Annotated walk-through: a nanobody against an Hpt domain-containing protein

The target is an Hpt domain-containing protein from Hymenobacter, and the binder is a nanobody. Both are numbered sequentially along the chains shown.

Target sequence: MLARGRVRQNASAPPAPPTTTTIMVFSSPHPAPEVPLYHFDRLGRLGQNPAVVREIKALFVQLVPGQVRELKLAVEAGEWLAAEQGAHSLKSMFGNLGMDEIVAQLRQVEDLARQGTDQRQQQLIVQAIDHTATVVAQCFTQDLQPAH

Starting nanobody, the first template: DVQLVESGGGLVQAGGSLRLSCAASGFTSSYYIDYWGRQAPGKGREWVSGISKLIGSTAYASSVKGRFTISRDNAKNTLYLQMNNLKPEDTALYYCVKIDLELLFSADSDDAIEYWGQGTQVTVSS

The predicted pose of the binder on its target:
Amino acid sequence: MLARGRVRQNASAPPAPPTTTTIMVFSSPHPAPEVPLYHFDRLGRLGQNPAVVREIKALFVQLVPGQVRELKLAVEAGEWLAAEQGAHSLKSMFGNLGMDEIVAQLRQVEDLARQGTDQRQQQLIVQAIDHTATVVAQCFTQDLQPAH
Amino acid sequence: DVQLVESGGGLVQAGGSLRLSCAASGFTSSYYIDYWGRQAPGKGREWVSGISKLIGSTAYASSVKGRFTISRDNAKNTLYLQMNNLKPEDTALYYCVKIDLELLFSADSDDAIEYWGQGTQVTVSS
Repeated sequence: MLARGRVRQNASAPPAPPTTTTIMVFSSPHPAPEVPLYHFDRLGRLGQNPAVVREIKALFVQLVPGQVRELKLAVEAGEWLAAEQGAHSLKSMFGNLGMDEIVAQLRQVEDLARQGTDQRQQQLIVQAIDHTATVVAQCFTQDLQPAH
Repeated sequence: DVQLVESGGGLVQAGGSLRLSCAASGFTSSYYIDYWGRQAPGKGREWVSGISKLIGSTAYASSVKGRFTISRDNAKNTLYLQMNNLKPEDTALYYCVKIDLELLFSADSDDAIEYWGQGTQVTVSS
């Protein structure tokens, strides 16, 4: 009987391909190193598997920009249930990419939408998320292209 | 119950060909990954080839690129690995893996559900 619902072993994963954009800073040592735009380290051994990384990038490109747009429209229209549900749904994808600041922003939108308050603040937060999601989707689209 | 059953392994002379199949049953997720791995005697597991369901692109380990071709028949829920120009170093237990990504994104968890087949032995004689 095959095992189900369990964590996978790290030792069998191939080396992870480069998963960040070329914008990673090659800087001198700092007291606080710069955080990359995204990373797959939170996935542990799954993030070392190139098939997993490729499919997560493909899922992001396919789903996330549209979901952020739907969230933006819900907040603009004051449709608070839709805004709450939309913010909730996006946290997992950004969390899997190590984008903790965006996850915190989505949690804030989720909480404000649940209360039906601070529409302008929600709009500003979602606009920032939309910008970042667009940049990441462009990077992932390039990463998924076949090599020349 | 999810089951993965590999077939098509065997003994083959160097330079020969084999076609592996992995038939899946009981799997219903819309977001998943298919790939082939292998494990040679006394060695660790090695990723061999994968296929993206969403974009249909394929990827190969450098050791098999140009010799192996992964494909999928969605109607039969079957993953294939065509292996040409086999070499003794390709001798291994070959297994398919299906990773359910929906559960990874649907809970406060960093877990995914991985399903493994029993594997099919490929032995390439010199």

Every structure and every outcome described here is computed; none has been measured.

The first mutant carries two mutations, Y31→F in CDR1 and A59→I in CDR2. Together they are predicted to improve binding, so both enter the template. The starting design is not placed reliably against the target, so there are no dependable old contacts to compare. In the new model, F31 sits against the target's L59, and I59 lies against P50, A51 and R54. Both changes make the binder's surface greasier, which probably suits this largely nonpolar patch. The two mutations arrive together, so neither can be credited alone.

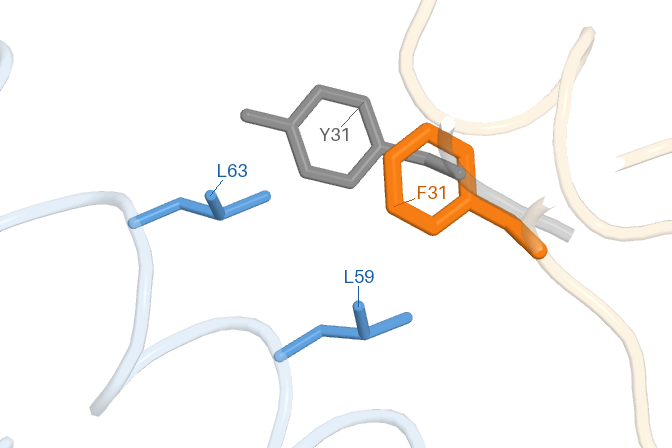
Y31→F, with the old side chain in gray, the new one in orange, and target residues L59 and L63 in blue. Only one of the repeated predictions is pictured each time, with dashes for its possible hydrogen bonds; the text counts only contacts that most of the models share.

The next mutant combines S57→R in CDR2 with D110→Y in CDR3. Predicted binding is weaker, and the template stays as it is. In the template, S57 hydrogen-bonds to the target's R54, while D110 makes only slight contact with N96. Neither replacement is placed with confidence. One possible reason is charge: an arginine at 57 would bring a second positive group near the target's R54. The pair does not show which mutation does the harm.

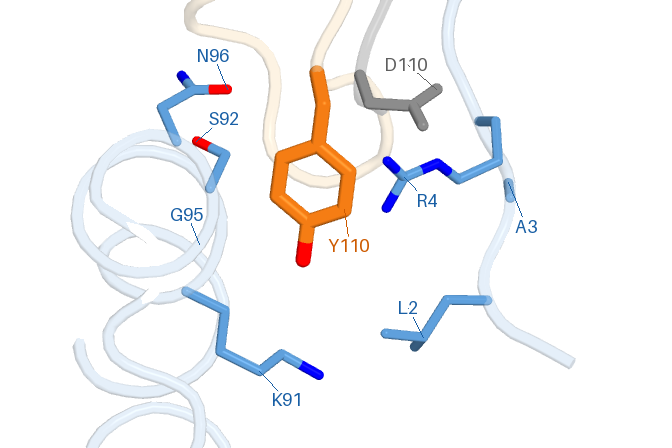
D110→Y, with target residues L2, A3, R4, K91, S92, G95 and N96.

Now I55→S in CDR2 is paired with L104→H in CDR3. This mutant ranks worse than the template, and neither change is kept. Before the change, I55 packs against the target's A58 and L144, and L104 against L43 and N96. Afterwards neither position has a reliable placement. Both mutations trade a greasy side chain for a more polar one, which may cost nonpolar contact, though the loss cannot be divided between them.

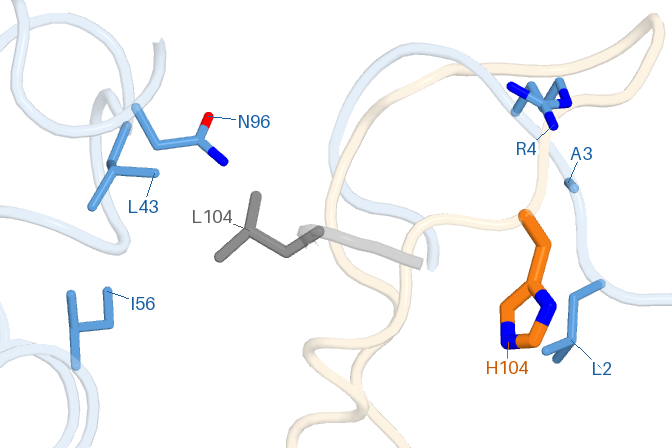
L104→H laid onto the earlier design's pose, with target residues L2, A3, R4, L43, I56 and N96.

A single mutation follows in CDR3, D111→E. It is predicted to leave binding about the same, and the template keeps D111. The aspartate grazes the target's R6, while the longer glutamate packs against it. Both side chains are negative and R6 is positive, so the character of the contact is unchanged, which may be why so little happens.

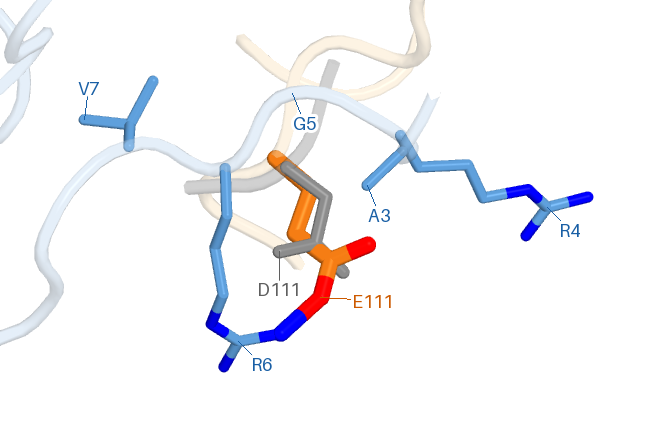
D111→E, with target residues A3, R4, G5, R6 and V7.

The next mutation, L101→Q, is also in CDR3. It is expected to hurt binding, and L101 stays. In the template this leucine lies against the target's E55; the glutamine has no dependable position. Glutamine is close to leucine in size but polar, so the likely loss is of greasy surface rather than of bulk.

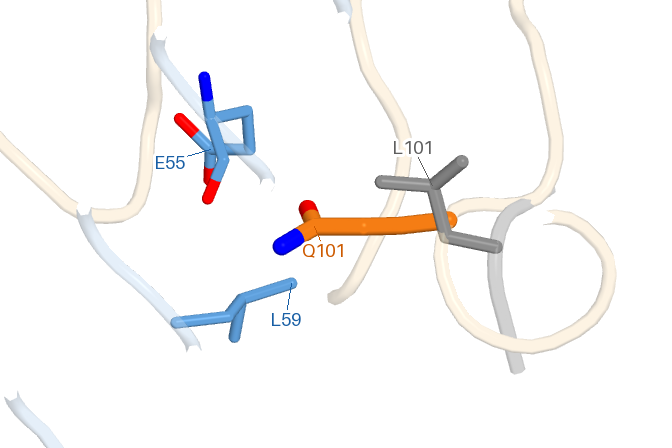
L101→Q laid onto the earlier design's pose, with target residues E55 and L59.

Another pair joins the two loops: I55→T in CDR2 and S106→F in CDR3. The mutant is predicted to improve binding and becomes the new template, carrying T55 and F106. The contacts do not explain this well. I55 gives up its packing on the target's A58 and L144, and T55 finds no steady partner. At 106, slight contact with S92 is exchanged for slight contact with Q67. The whole pose also moves, so the benefit may come from the new arrangement, and the two mutations cannot be separated.

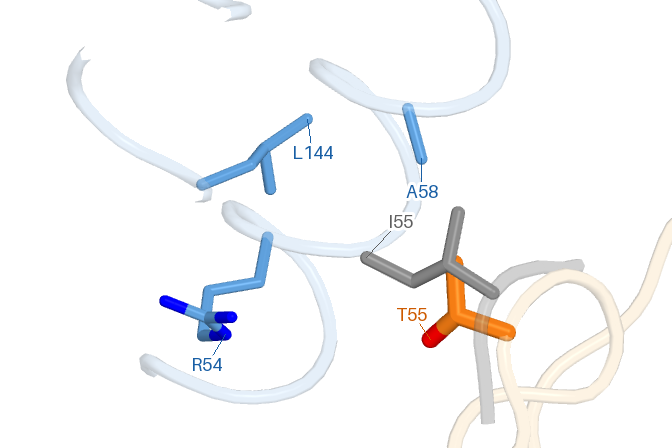
I55→T, with target residues R54, A58 and L144.

I113→Y, in CDR3, is tried next on its own. Predicted binding is stronger, and Y113 joins the template. I113 has no steady contact with the target, and Y113 only brushes L46. Larger changes appear elsewhere as the pose shifts: the binder's Y35 now packs on the target's V52, and F105 packs on N96 and makes a backbone hydrogen bond to S92. In exchange, F105 leaves L59 and L104 loses a backbone hydrogen bond to N96. Any advantage of the tyrosine is therefore probably indirect.

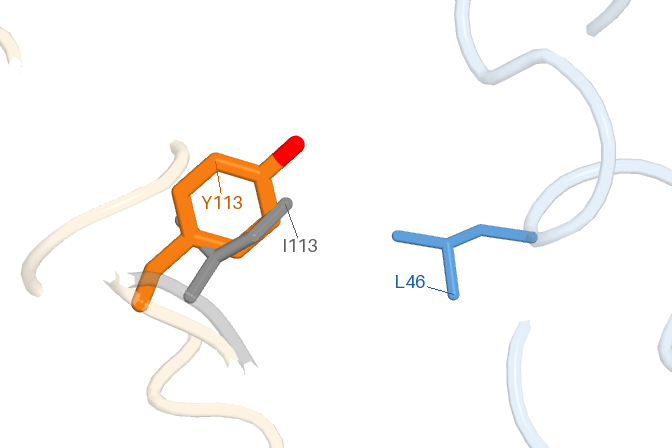
I113→Y, with target residue L46.

In CDR1, I33→Y is the next mutation. It is computed to be strongly unfavorable, and I33 is retained. The isoleucine packs against the target's A51, V52 and E55; the tyrosine keeps A51 and E55 but loses V52. The pose shifts, and Y35, W47 and the backbone of K53 lose contacts with V52, P50 and E55. Gains by L54 and L104 do not make up for this. Tyrosine is much bulkier than isoleucine, and may not fit here without pushing its neighbors away.

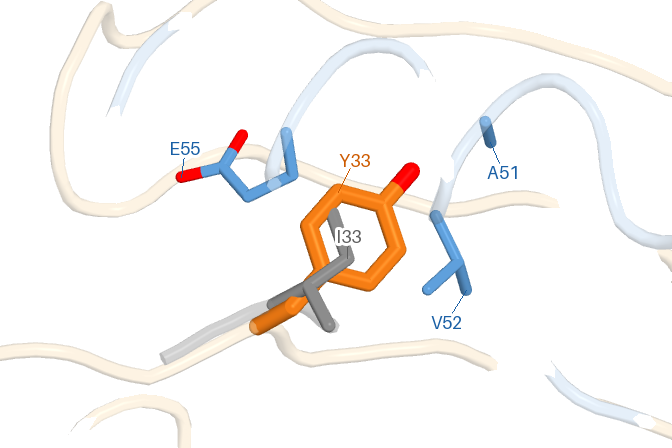
I33→Y, with target residues A51, V52 and E55.

F105→D places an acid in the middle of CDR3. The mutant ranks far worse, so the phenylalanine remains. F105 packs on the target's I56, M93 and N96, and its backbone hydrogen-bonds to S92. D105 cannot be placed with confidence. A small, charged side chain is a poor substitute for a greasy one beside I56 and M93, which is the likeliest reason for the large loss.

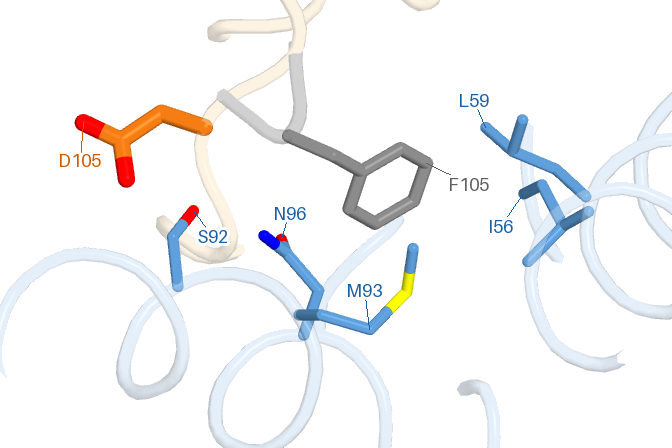
F105→D laid onto the earlier design's pose, with target residues I56, L59, S92, M93 and N96.

Two CDR2 positions change together in the next mutant, G50→W and I59→E. Predicted binding is much weaker, and the template is unchanged. W50 does gain packing on the target's A51 and V52, where G50 had only slight contact. I59, however, packs on P50, A51 and R54, and E59 merely grazes A51. The pose shifts, and I33, Y35 and W47 each lose a contact. Greasy contact lost at 59 may outweigh what the tryptophan adds, but this pair alone cannot settle that.

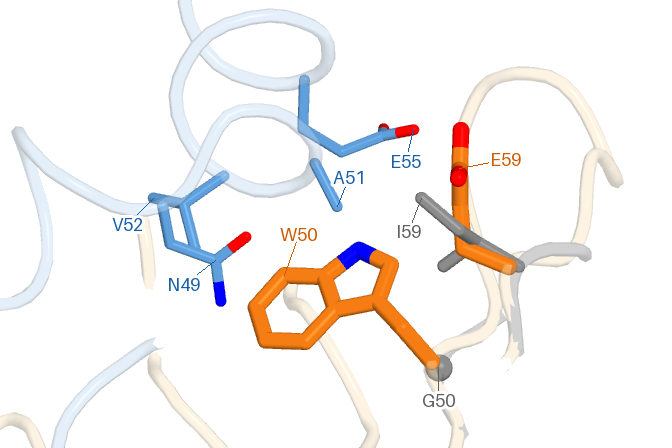
G50→W and I59→E, the old binder laid onto the new pose, with target residues N49, A51, V52 and E55.

Position 59 is then changed alone, I59→G. This too is expected to hurt binding badly, and I59 stays. The packing on the target's P50, A51 and R54 depends on a side chain that glycine lacks, and the new residue has no reliable placement. Since nothing else is altered, the loss belongs to this position: removing the isoleucine is enough to cause a large drop.

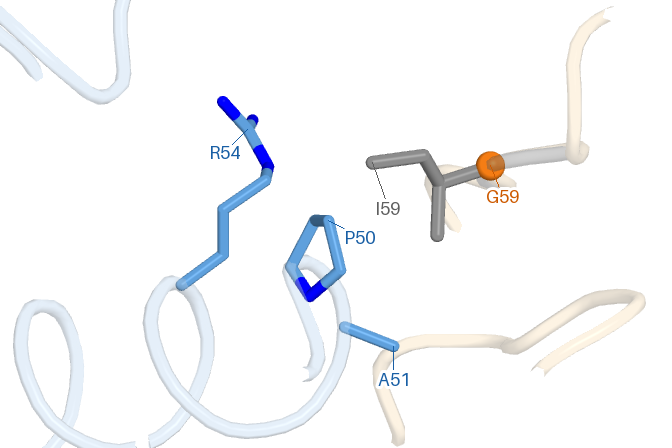
I59→G laid onto the earlier design's pose, with target residues P50, A51 and R54.

Neighboring CDR3 residues change next, F105→Y with F106→L. The double mutant is computed to be far less favorable, and both phenylalanines are kept. Y105 moves from the target's I56 and M93 to S92, G95 and V103, and its backbone bonds to N96 instead of S92. F106 had packed on L59, L63 and M93, whereas L106 holds no steady contact. F31, I33 and Y35 also lose contacts as the pose shifts. Tyrosine's polar hydroxyl may be unwelcome among the greasy residues at 105, but the shares of the two mutations remain unknown.

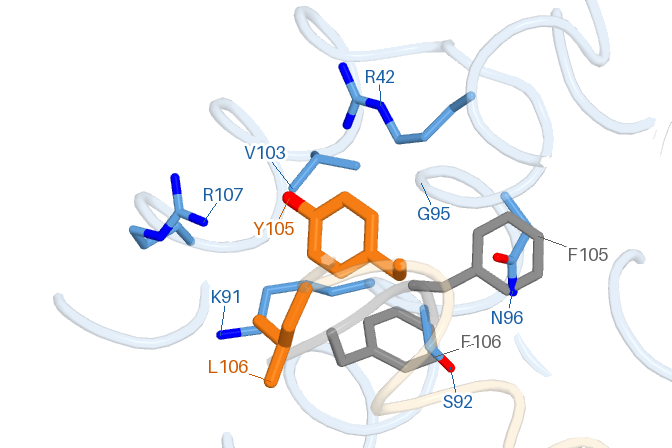
F105→Y and F106→L, the old binder laid onto the new pose, with target residues R42, K91, S92, G95, N96, V103 and R107.

S52→T is a small change in CDR2. It is predicted to improve binding, and T52 enters the template. The serine hydrogen-bonds to the target's E55; the threonine keeps that bond and also packs against the same residue. Threonine has the same hydroxyl plus a methyl group, which plausibly accounts for the added contact. The pose shifts too: T55 gains side-chain and backbone hydrogen bonds to E55, and F31 reaches Q62, while I33, Y35 and W47 give up contacts with A51, V52 and P50.

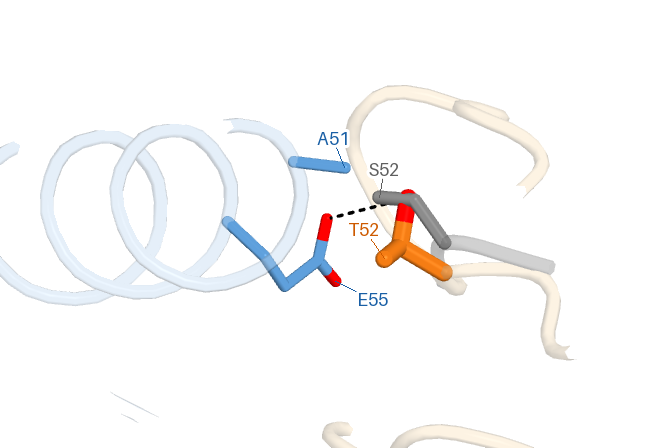
S52→T, the old binder laid onto the new pose, with target residues A51 and E55.

At the end of CDR3, E114→R is combined with Y115→E. The mutant ranks far worse, and the template keeps E114 and Y115. The direct contacts say little about why. E114 only brushes the target's V7, Y115 has no steady partner, and neither replacement finds one. The pose moves, and A107 loses its backbone hydrogen bond to S92, but that alone hardly explains so large a drop.

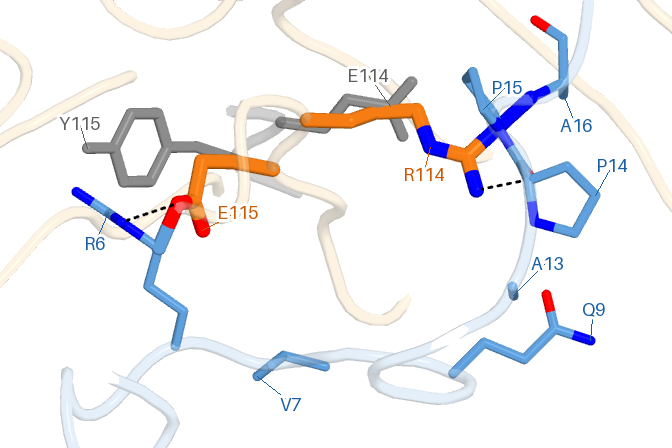
E114→R and Y115→E, with target residues R6, V7, Q9, A13, P14, P15 and A16.

The next mutation returns to position 105, this time as F105→L. Predicted binding is stronger, and L105 is carried forward. The leucine keeps all the packing of the phenylalanine, on the target's L43, I56, L59, M93 and N96, along with the backbone hydrogen bond to M93. It adds a backbone hydrogen bond to N96, while A107 loses one to S92. Leucine is smaller but still fully nonpolar, so it probably serves this greasy pocket equally well in less space.

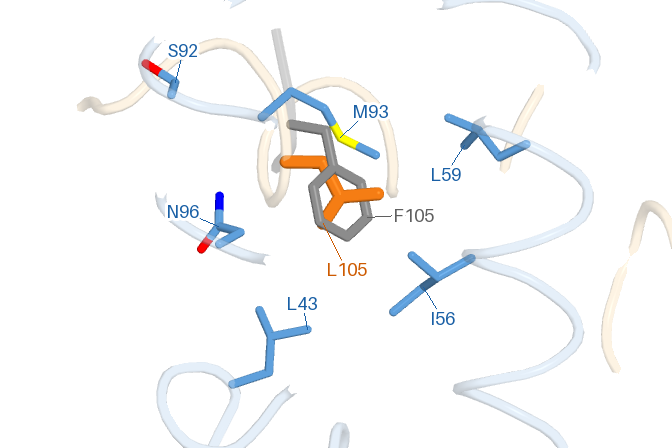
F105→L, with target residues L43, I56, L59, S92, M93 and N96.

CDR2 now receives T52→P and L54→Y together. This combination is expected to hurt binding severely, and the template is left alone. P52 still packs on the target's E55 but has no hydroxyl with which to hydrogen-bond to it. L54 packs on E55, A58 and L59; Y54 trades these for Q62, keeping only its backbone bond to E55. The pose shifts, with W47 gaining contacts to N49 while S57, I59 and L105 each lose one. Losing the hydroxyl at 52 and the greasy contacts at 54 may both matter.

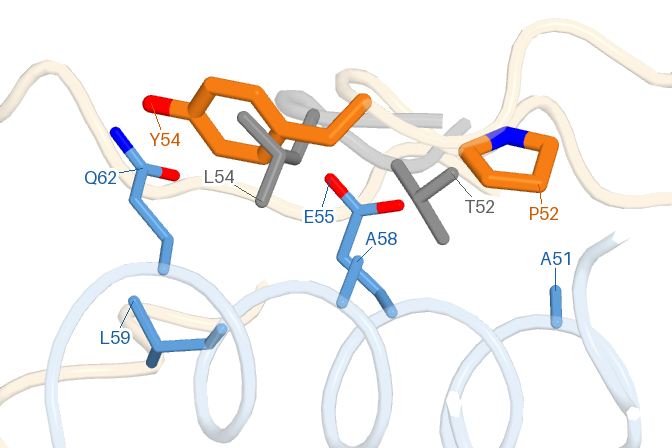
T52→P and L54→Y, with target residues A51, E55, A58, L59 and Q62.

Another CDR3 pair is A107→G with D111→E. The mutant ranks better, and G107 and E111 join the template. G107 touches the target's S92 as slightly as A107 did. D111 has no steady contact, while E111 just reaches R4, a glancing approach of opposite charges. On an earlier template, D111→E alone made almost no difference, so the gain may depend on G107, on the combination, or on the changed background. The pose shifts as well, and the contacts do not decide among these.

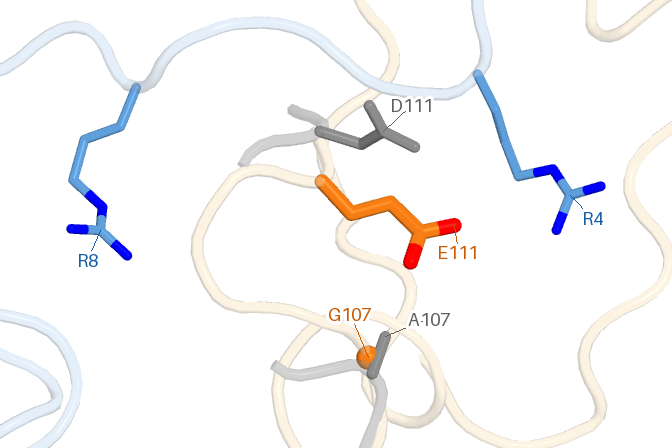
A107→G and D111→E, with target residues R4 and R8.

Y113→I tests position 113 once more, restoring the isoleucine of the starting design. Predicted binding is weaker, and Y113 stays. The tyrosine's slight contacts with the target's G5 and R6 vanish, and I113 finds nothing steady to replace them. L101 gains packing on I56, which does not compensate. Tyrosine's larger surface may simply reach the target's loop where isoleucine does not.

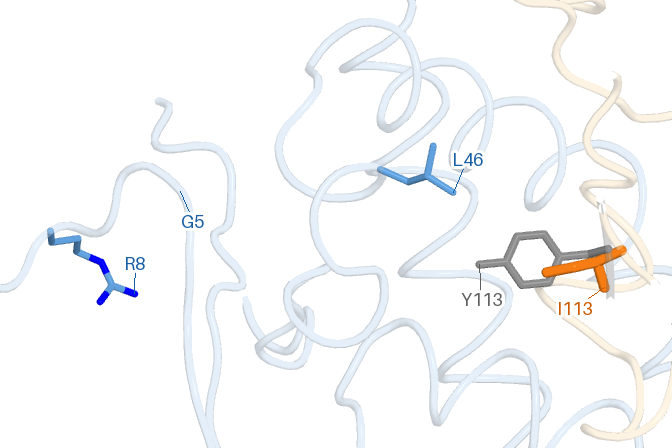
Y113→I, with target residues G5, R8 and L46.

The best design overall is therefore the template carrying G107 and E111. It is predicted to bind far better than the starting nanobody, and its modelled interface is confident.

Final nanobody: DVQLVESGGGLVQAGGSLRLSCAASGFTSSFYIDYWGRQAPGKGREWVSGITKLTGSTIYASSVKGRFTISRDNAKNTLYLQMNNLKPEDTALYYCVKIDLELLLFGDSDEAYEYWGQGTQVTVSS

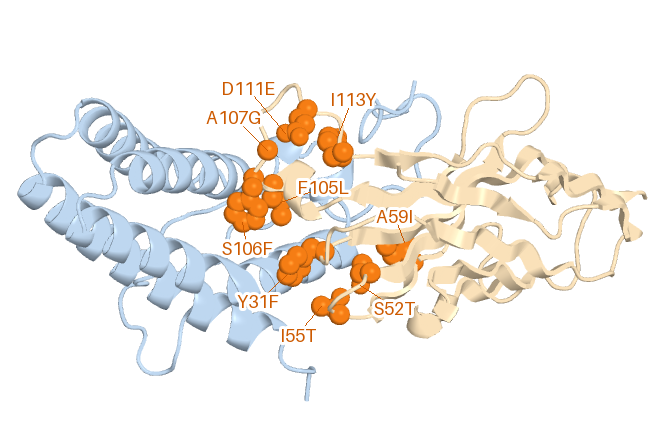
The whole final complex, with the target in pale blue, the binder in pale orange, and the side chains that differ from the start as orange spheres.

What this target appears to want is a greasy center with a polar anchor beside it. In CDR3, the predictions favor a nonpolar side chain at 105, set among the target's L43, I56, L59 and M93. Leucine ranks above phenylalanine there, aspartate is very unfavorable, and tyrosine fares badly in a pair. F106 packs on L59, L63, V64, Q67 and M93 in the final model, though its arrival and its replacement were both tested only alongside other mutations. Leucine is favored over glutamine at 101, and probably over histidine at 104.

In CDR2, I59 matters most clearly: glycine there is costly by itself, and glutamate does poorly in a pair. Threonine at 52 is favored over serine, holding the target's E55 by both a hydrogen bond and packing. Proline at 52 and tyrosine at 54 look unfavorable together, so a hydroxyl at 52 and a leucine at 54 are the safer choices. T55 also bonds to E55 in the final model, but its own value was never isolated.

In CDR1, isoleucine is strongly favored over tyrosine at 33, and F31 adds greasy contact with L59, Q62 and L63, although it came in with I59. At the edge, tyrosine beats isoleucine at 113 in both directions of the swap, despite making only slight contacts. The benefit of G107 with E111 is real in the predictions but unexplained.

The predictions therefore advise against putting charge or extra polarity into the greasy center, against bulk at 33, and against stripping the side chain from 59. They also urge caution at 114 and 115, where a double change is very unfavorable for reasons the contacts do not reveal.